Side chains at the interface between a minibinder and an ArsR family regulator

A tyrosine on a strand was the only aromatic residue in the site on this target, an ArsR family transcriptional regulator from the Rhizobium/Agrobacterium group. Around it lay aliphatic side chains, serines, glutamines and arginines. The binder was a helical protein of 91 residues. All structures and binding effects described here were computed with a model, and none was measured.

Target sequence: MSLSHSRRNQFVRLSSELLDAMANAQRLAILSILIGEEISVGSLSKRIGLSQSALSQHLSRLRSAGLVVTRRDAQTIYYRCEDSGVKQLVATLSELFPSKTPPASFGV

Starting binder: MSEYEKKLKEFYKLIDEGIDETEEKLNEALKKGIITKEEYDLSWVEFDFFLSNLNEAAKEENPEIVEKAMKLYREKLKEVDEYLKEKAKEQ

Predicted starting complex, target first:
Amino acid sequence: MSLSHSRRNQFVRLSSELLDAMANAQRLAILSILIGEEISVGSLSKRIGLSQSALSQHLSRLRSAGLVVTRRDAQTIYYRCEDSGVKQLVATLSELFPSKTPPASFGV
Amino acid sequence: MSEYEKKLKEFYKLIDEGIDETEEKLNEALKKGIITKEEYDLSWVEFDFFLSNLNEAAKEENPEIVEKAMKLYREKLKEVDEYLKEKAKEQ
Repeated sequence: MSLSHSRRNQFVRLSSELLDAMANAQRLAILSILIGEEISVGSLSKRIGLSQSALSQHLSRLRSAGLVVTRRDAQTIYYRCEDSGVKQLVATLSELFPSKTPPASFGV
Repeated sequence: MSEYEKKLKEFYKLIDEGIDETEEKLNEALKKGIITKEEYDLSWVEFDFFLSNLNEAAKEENPEIVEKAMKLYREKLKEVDEYLKEKAKEQ
């Protein structure tokens, strides 16, 4: 396998894995918040309006995909997305669907 | 220092020590193959939710509520130990 072939196979695989992790309305909404700020799971649950059980399943999926990271500050653990691919994809999707995208934060 | 402030200080120390302990145990279990990456990540998210709920409860300036939160936290740490022991038997 040539280097060019190997790079194309890796591109397809990594792109597919990223898109698969994001291919859910709730996970996309979660990521849209987490690219812009750090937040605890309790605060995120209130902001998104998901039950603890549902949010736990989505966050564990995103964490396993390497799309979210945590930071401990004393007693609290914060979640954040630092993935540049997610940031760029969300920005691109926002340009494609400017009046139809979920807000990056629900704000209330 | 008030009774509430004394209890809160005890609680924060317990949380800090328990997070370190939990991190060590979950990382070791993952490394040894006792739990999968998916189980590791779900365990962490569930633990983070549990901490979030206790911290919210501790905002009540009531030392009895903080004492109850500490009891629940100790029980949670024991549950993590029991969970990992059960997973190790499935090896």

The binder's second helix lay across the target's helices and reached that tyrosine, Y79, while its first helix met target R72 and Q75. Each variant was built on the incumbent, the best design so far, and compared with it.

The first replacement was D48S. In the binder's second helix, D48 had rested against target V41, I77 and Y79 and hydrogen-bonded to Y79. Predicted binding was improved, and this variant became the incumbent. Serine kept those contacts, and new ones appeared elsewhere, including a hydrogen bond from binder W44 to target T70. A small, neutral hydroxyl probably satisfied the tyrosine without the cost of burying a charge in hydrophobic surroundings.

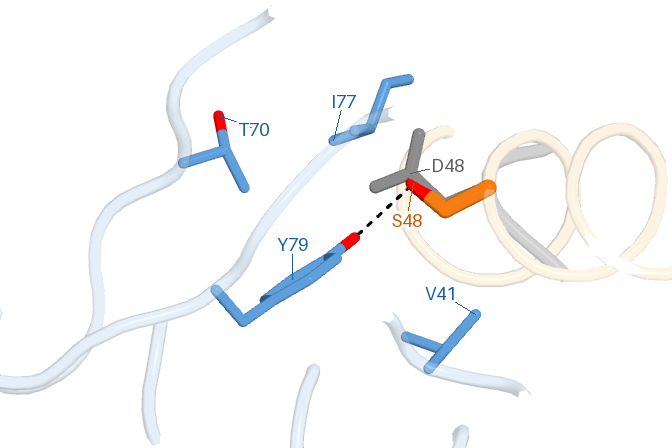
D48S with target V41, T70, I77 and Y79, showing the old side chain in gray, the new one in orange and target residues in blue. Each close-up shows one of several predicted models, with close polar atoms joined by dashes; only those that persist from model to model count as bonds in the text.

S2T altered a loop residue near the binder's amino terminus that had no lasting contact with the target. Predicted binding was essentially unchanged, and the incumbent stayed. Threonine was likewise out of contact. A distant hydrogen bond from binder S52 to the backbone of target G42 disappeared at no evident cost.

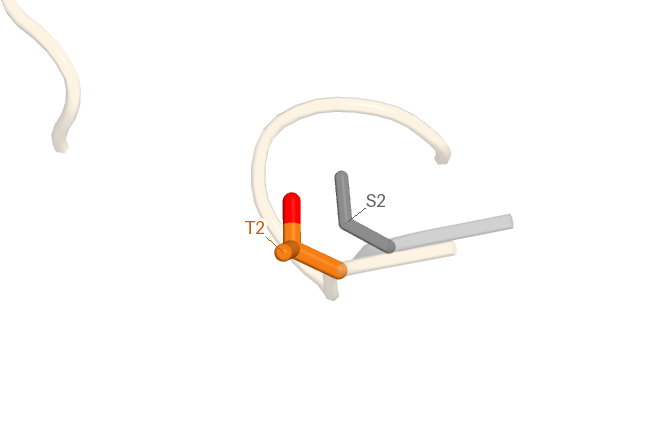
S2T, with no target residue near enough to be drawn.

D20G and F49H came together. Binder D20, in the first helix, had formed a salt bridge with target R72, and F49, in the second, had lain against target V41, S45, Q52 and L55. The predicted effect was strongly negative. The binder adopted a different pose, with G20 out of contact and H49 beside target R63 and T70. Losing the salt bridge, placing flexible glycine in a helix or making the ring polar could each have contributed.

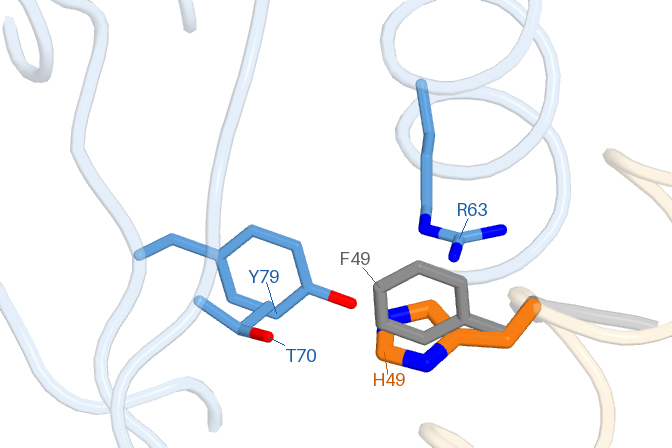
F49H with target R63, T70 and Y79, the old binder superposed on the new pose.

S48M replaced the binder serine that touched target V41 and I77 and hydrogen-bonded to Y79. This variant was a much poorer predicted binder, and it could not be placed reliably on the target. Methionine is longer than serine or aspartate and lacks their hydrogen-bonding oxygen, which suggested that this spot, despite its hydrophobic lining, suited a short polar group.

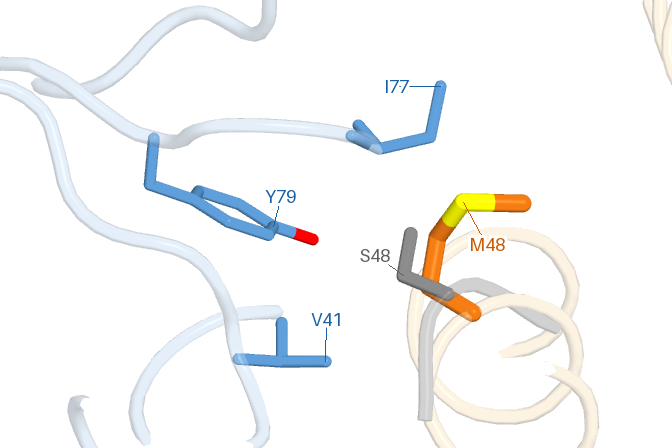
S48M with target V41, I77 and Y79.

Y40F was paired with S52R, both in the binder's second helix. Y40 had only grazed target R63, while S52 had hydrogen-bonded to the backbone of target G42. Predicted binding was greatly reduced, and no dependable pose emerged. A long, charged arginine may have been hard to fit so near the target's backbone, although its effect was not separated from that of the lost tyrosine hydroxyl.

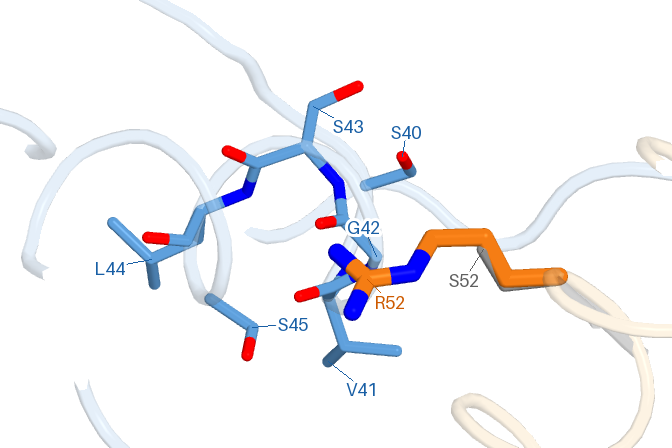
S52R with target V41, G42, S45 and their neighbors, the variant superposed on the earlier pose.

In L42Y, the outgoing binder leucine had leaned on target S56 and S60, with a backbone hydrogen bond to S60. The predicted effect was about neutral, so the leucine was retained. Tyrosine covered the same serines without that bond, and binder E46 gained a hydrogen bond to target S56. The position apparently had room for a ring but drew no benefit from it.

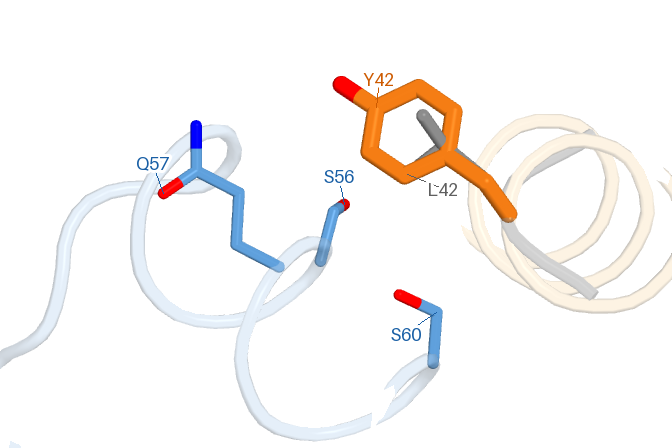
L42Y with target S56, Q57 and S60.

D41N removed a charge from the binder's second helix. D41 had touched target S60, formed a salt bridge with R63 and hydrogen-bonded to S64. Predicted binding hardly moved, and the incumbent stood. Asparagine hydrogen-bonded to target R63 and S64, and binder K37 also reached S64. Neutral hydrogen bonds seemed an adequate substitute for this salt bridge.

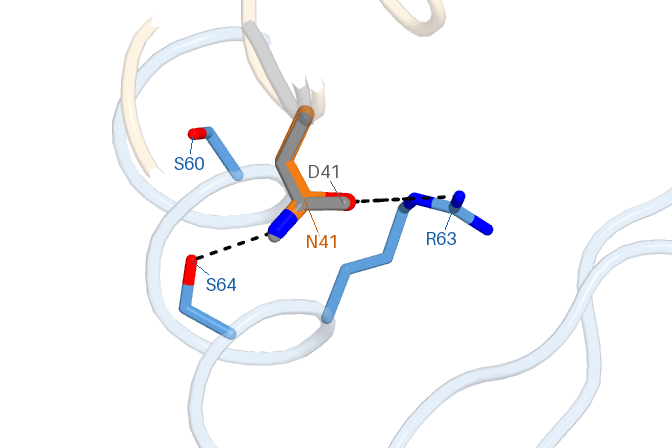
D41N with target S60, R63 and S64.

The next variant combined Y12N and L51Y. Binder Y12, in the first helix, had rested on target Q75, and L51, in the second, on target I77. It was a far poorer predicted binder. Both new residues hydrogen-bonded with target Q75, but binder D16 lost its salt bridge to target R72, and binder W44 its bond to target T70. The new bonds probably did not repay the disturbed packing, though neither replacement was tested alone.

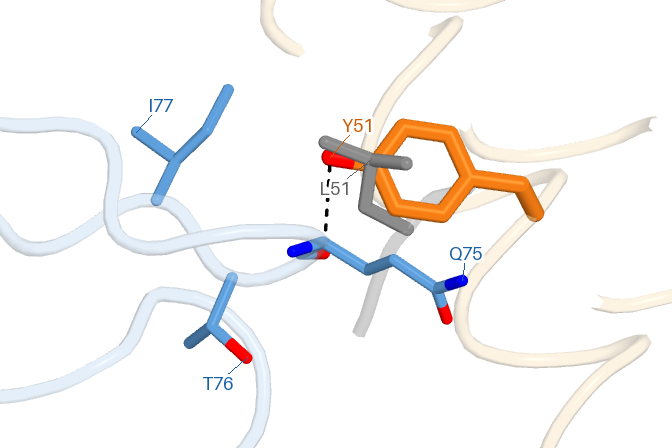
L51Y with target Q75, T76 and I77.

Y12I and V45Q changed the binder tyrosine lying on target Q75 and a second-helix valine nestled against target S56, L59 and Y79. Predicted binding was sharply reduced, with no trustworthy pose. Glutamine may have been too long and polar for the valine's place, but the loss of the ring at position 12 could also have been responsible.

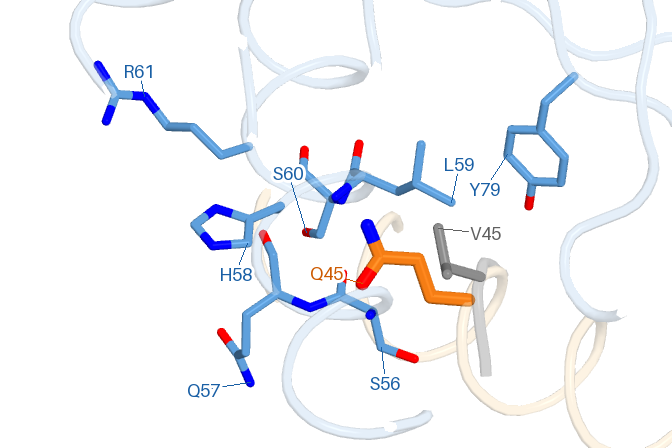
V45Q with target S56, L59, S60, Y79 and nearby residues, the variant superposed on the earlier pose.

Y40D and E46T involved binder residues that had merely brushed target R63 and S56, respectively. There was no appreciable change in predicted binding, and neither was kept. The new side chains remained just as peripheral, and the aspartate formed no salt bridge with the arginine. Placing opposite charges near each other was evidently not enough to pair them.

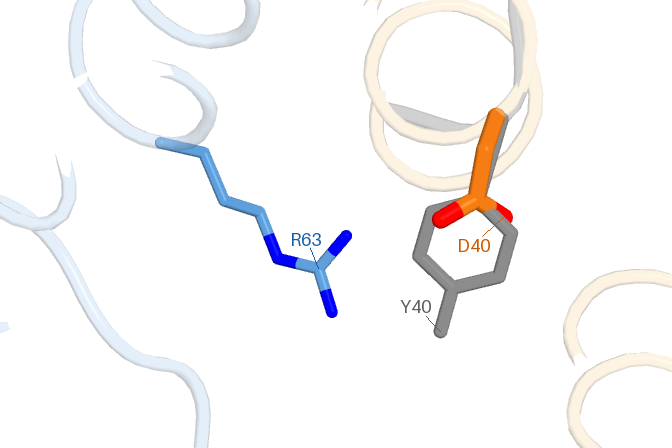
Y40D with target R63.

I19W enlarged a residue in the binder's first helix that had sat against target R72 and Q75. The predicted effect was large and negative. Tryptophan touched target R72 and I77, while binder W44 lost its contacts with target I77 and T70, and binder D16 lost a backbone hydrogen bond to target R72. The bulky ring probably competed with W44 for space.

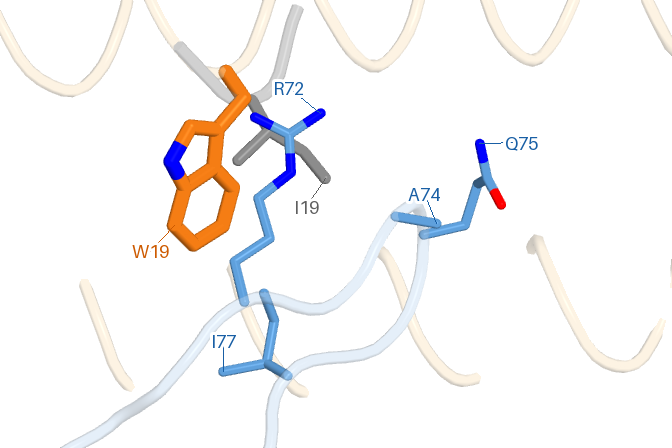
I19W with target R72, A74, Q75 and I77.

I15Q was made together with Y40H. Binder I15, in the first helix, had contacted target Q75, and Y40 lay at the fringe of target R63. The result was a better predicted binder, which became the incumbent with both replacements. Each new residue touched the target much as the old one had. Elsewhere, binder K37 met target S64, while binder I19 left target Q75 and binder S52 lost its hydrogen bond. These shifts did not readily explain the gain, and neither replacement could be credited alone.

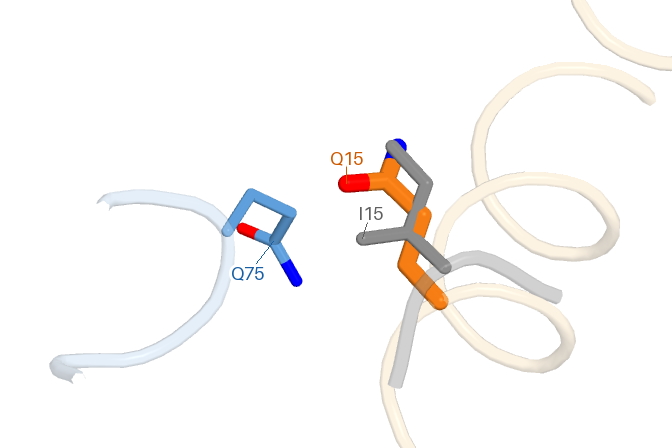
I15Q with target Q75.

P63A changed a proline in the binder's third helix that made no persistent contact with the target. Predicted binding stayed about level, and the proline was kept. Alanine made no steady contact either, so the position was probably too remote to matter.

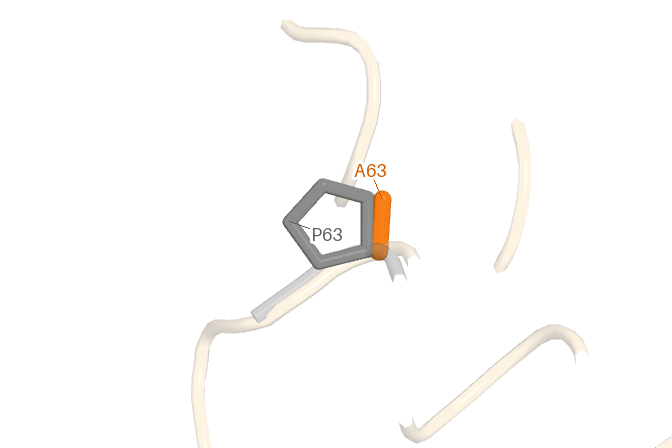
P63A, with no target residue within drawing range.

E23P and F49L were introduced together. Binder E23 had made only glancing contact with target T70, whereas F49 had covered target V41, S45, Q52 and L55. Predicted binding was severely reduced, and the pose became uncertain. Proline could have distorted the first helix, and leucine could have underfilled the ring's space. As with F49H, a second replacement obscured the role of the phenylalanine.

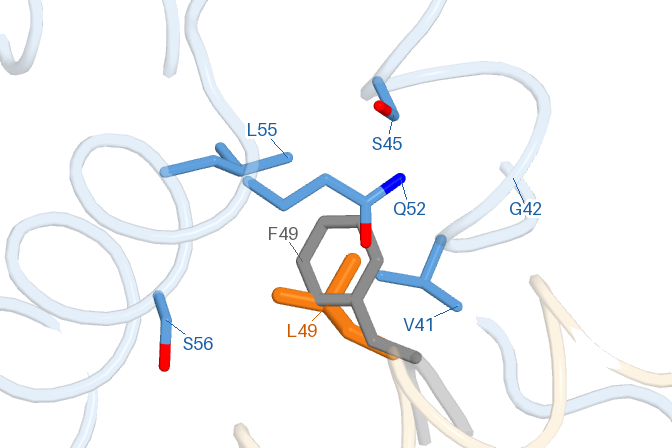
F49L with target V41, G42, S45, Q52, L55 and S56.

E38L and E46A removed glutamates from the binder's second helix. E38 had lightly touched target S60 and S64, and E46 target S56. This was a far poorer predicted binder, with no reliable placement. Such faint contacts did not account for so large a loss. Reduced attraction to the arginine-bearing site was one possibility, as was a poor match between nonpolar side chains and the target's serines.

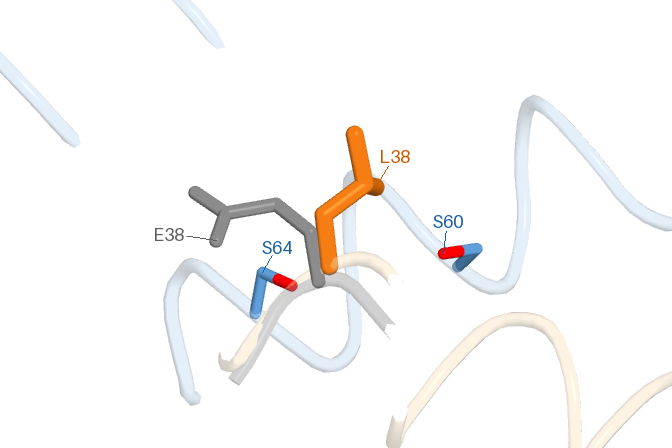
E38L with target S60 and S64.

D41S was combined with S52N. In the incumbent, binder D41 had formed a salt bridge with target R63 and hydrogen-bonded to S64, while binder S52 only skimmed target V41 and G42. The predicted effect was positive, and both replacements were kept. Binder S41 hydrogen-bonded to the backbone of target S60 and S64 and to the side chain of S60, while N52 remained marginal. Binder H40 gained a hydrogen bond to target R63, W44 settled against that arginine, and V45 reached target S60. The shorter serine may have let the helices fit more closely, although its contribution was not isolated.

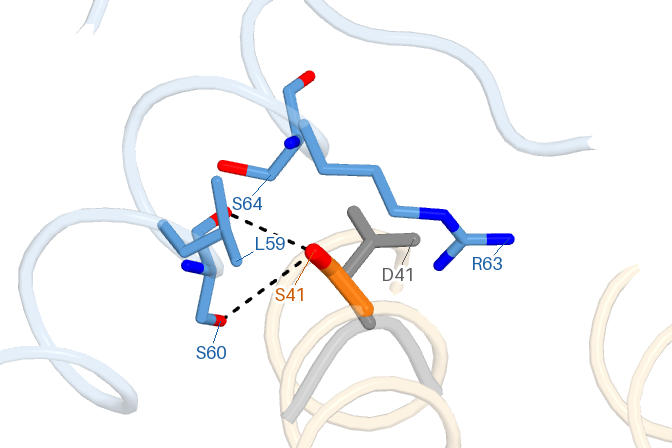
D41S with target L59, S60, R63 and S64.

That variant was the best overall. It carried I15Q, Y40H, D41S, D48S and S52N, had a confidently modelled interface, and was a far better predicted binder than the starting design.

Final binder: MSEYEKKLKEFYKLQDEGIDETEEKLNEALKKGIITKEEHSLSWVEFSFFLNNLNEAAKEENPEIVEKAMKLYREKLKEVDEYLKEKAKEQ

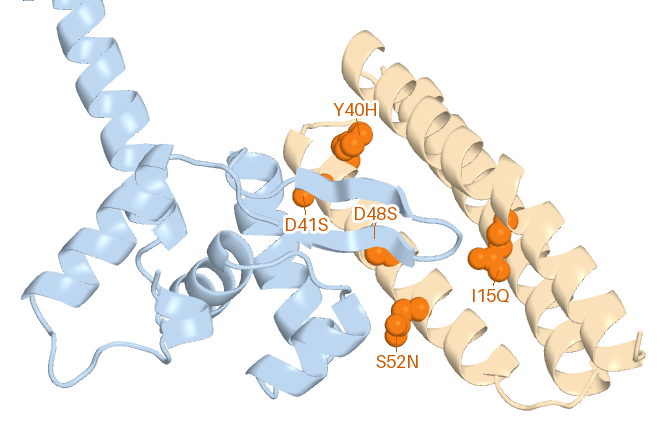
The whole final complex, with the target in pale blue, the binder in pale orange and side chains differing from the start as orange spheres.

For this target, the predictions favored a closely fitted second helix carrying small hydroxyl side chains. The clearest case was serine at binder position 48, facing target Y79. Serine at binder position 41, facing target S60 and S64, was also favored in combination with N52, and needed no salt bridge to target R63. Nonpolar packing came from binder W44 against target R63 and I77, V45 against target L59 and Y79, F49 against target V41 and L55, and L51 against target I77, though none of these was changed alone. In the binder's first helix, the favored design kept acidic D16 and D20 and a medium-sized I19 around target R72, with Y12 and Q15 against target Q75.

The predictions argued most directly against added bulk at binder positions 19 and 48. With less certainty, because the replacements came in pairs, they disfavored losing the rings of binder Y12 and F49, putting glycine or proline in the first helix, making both E38 and E46 nonpolar, and introducing glutamine at 45, tyrosine at 51 or arginine at 52.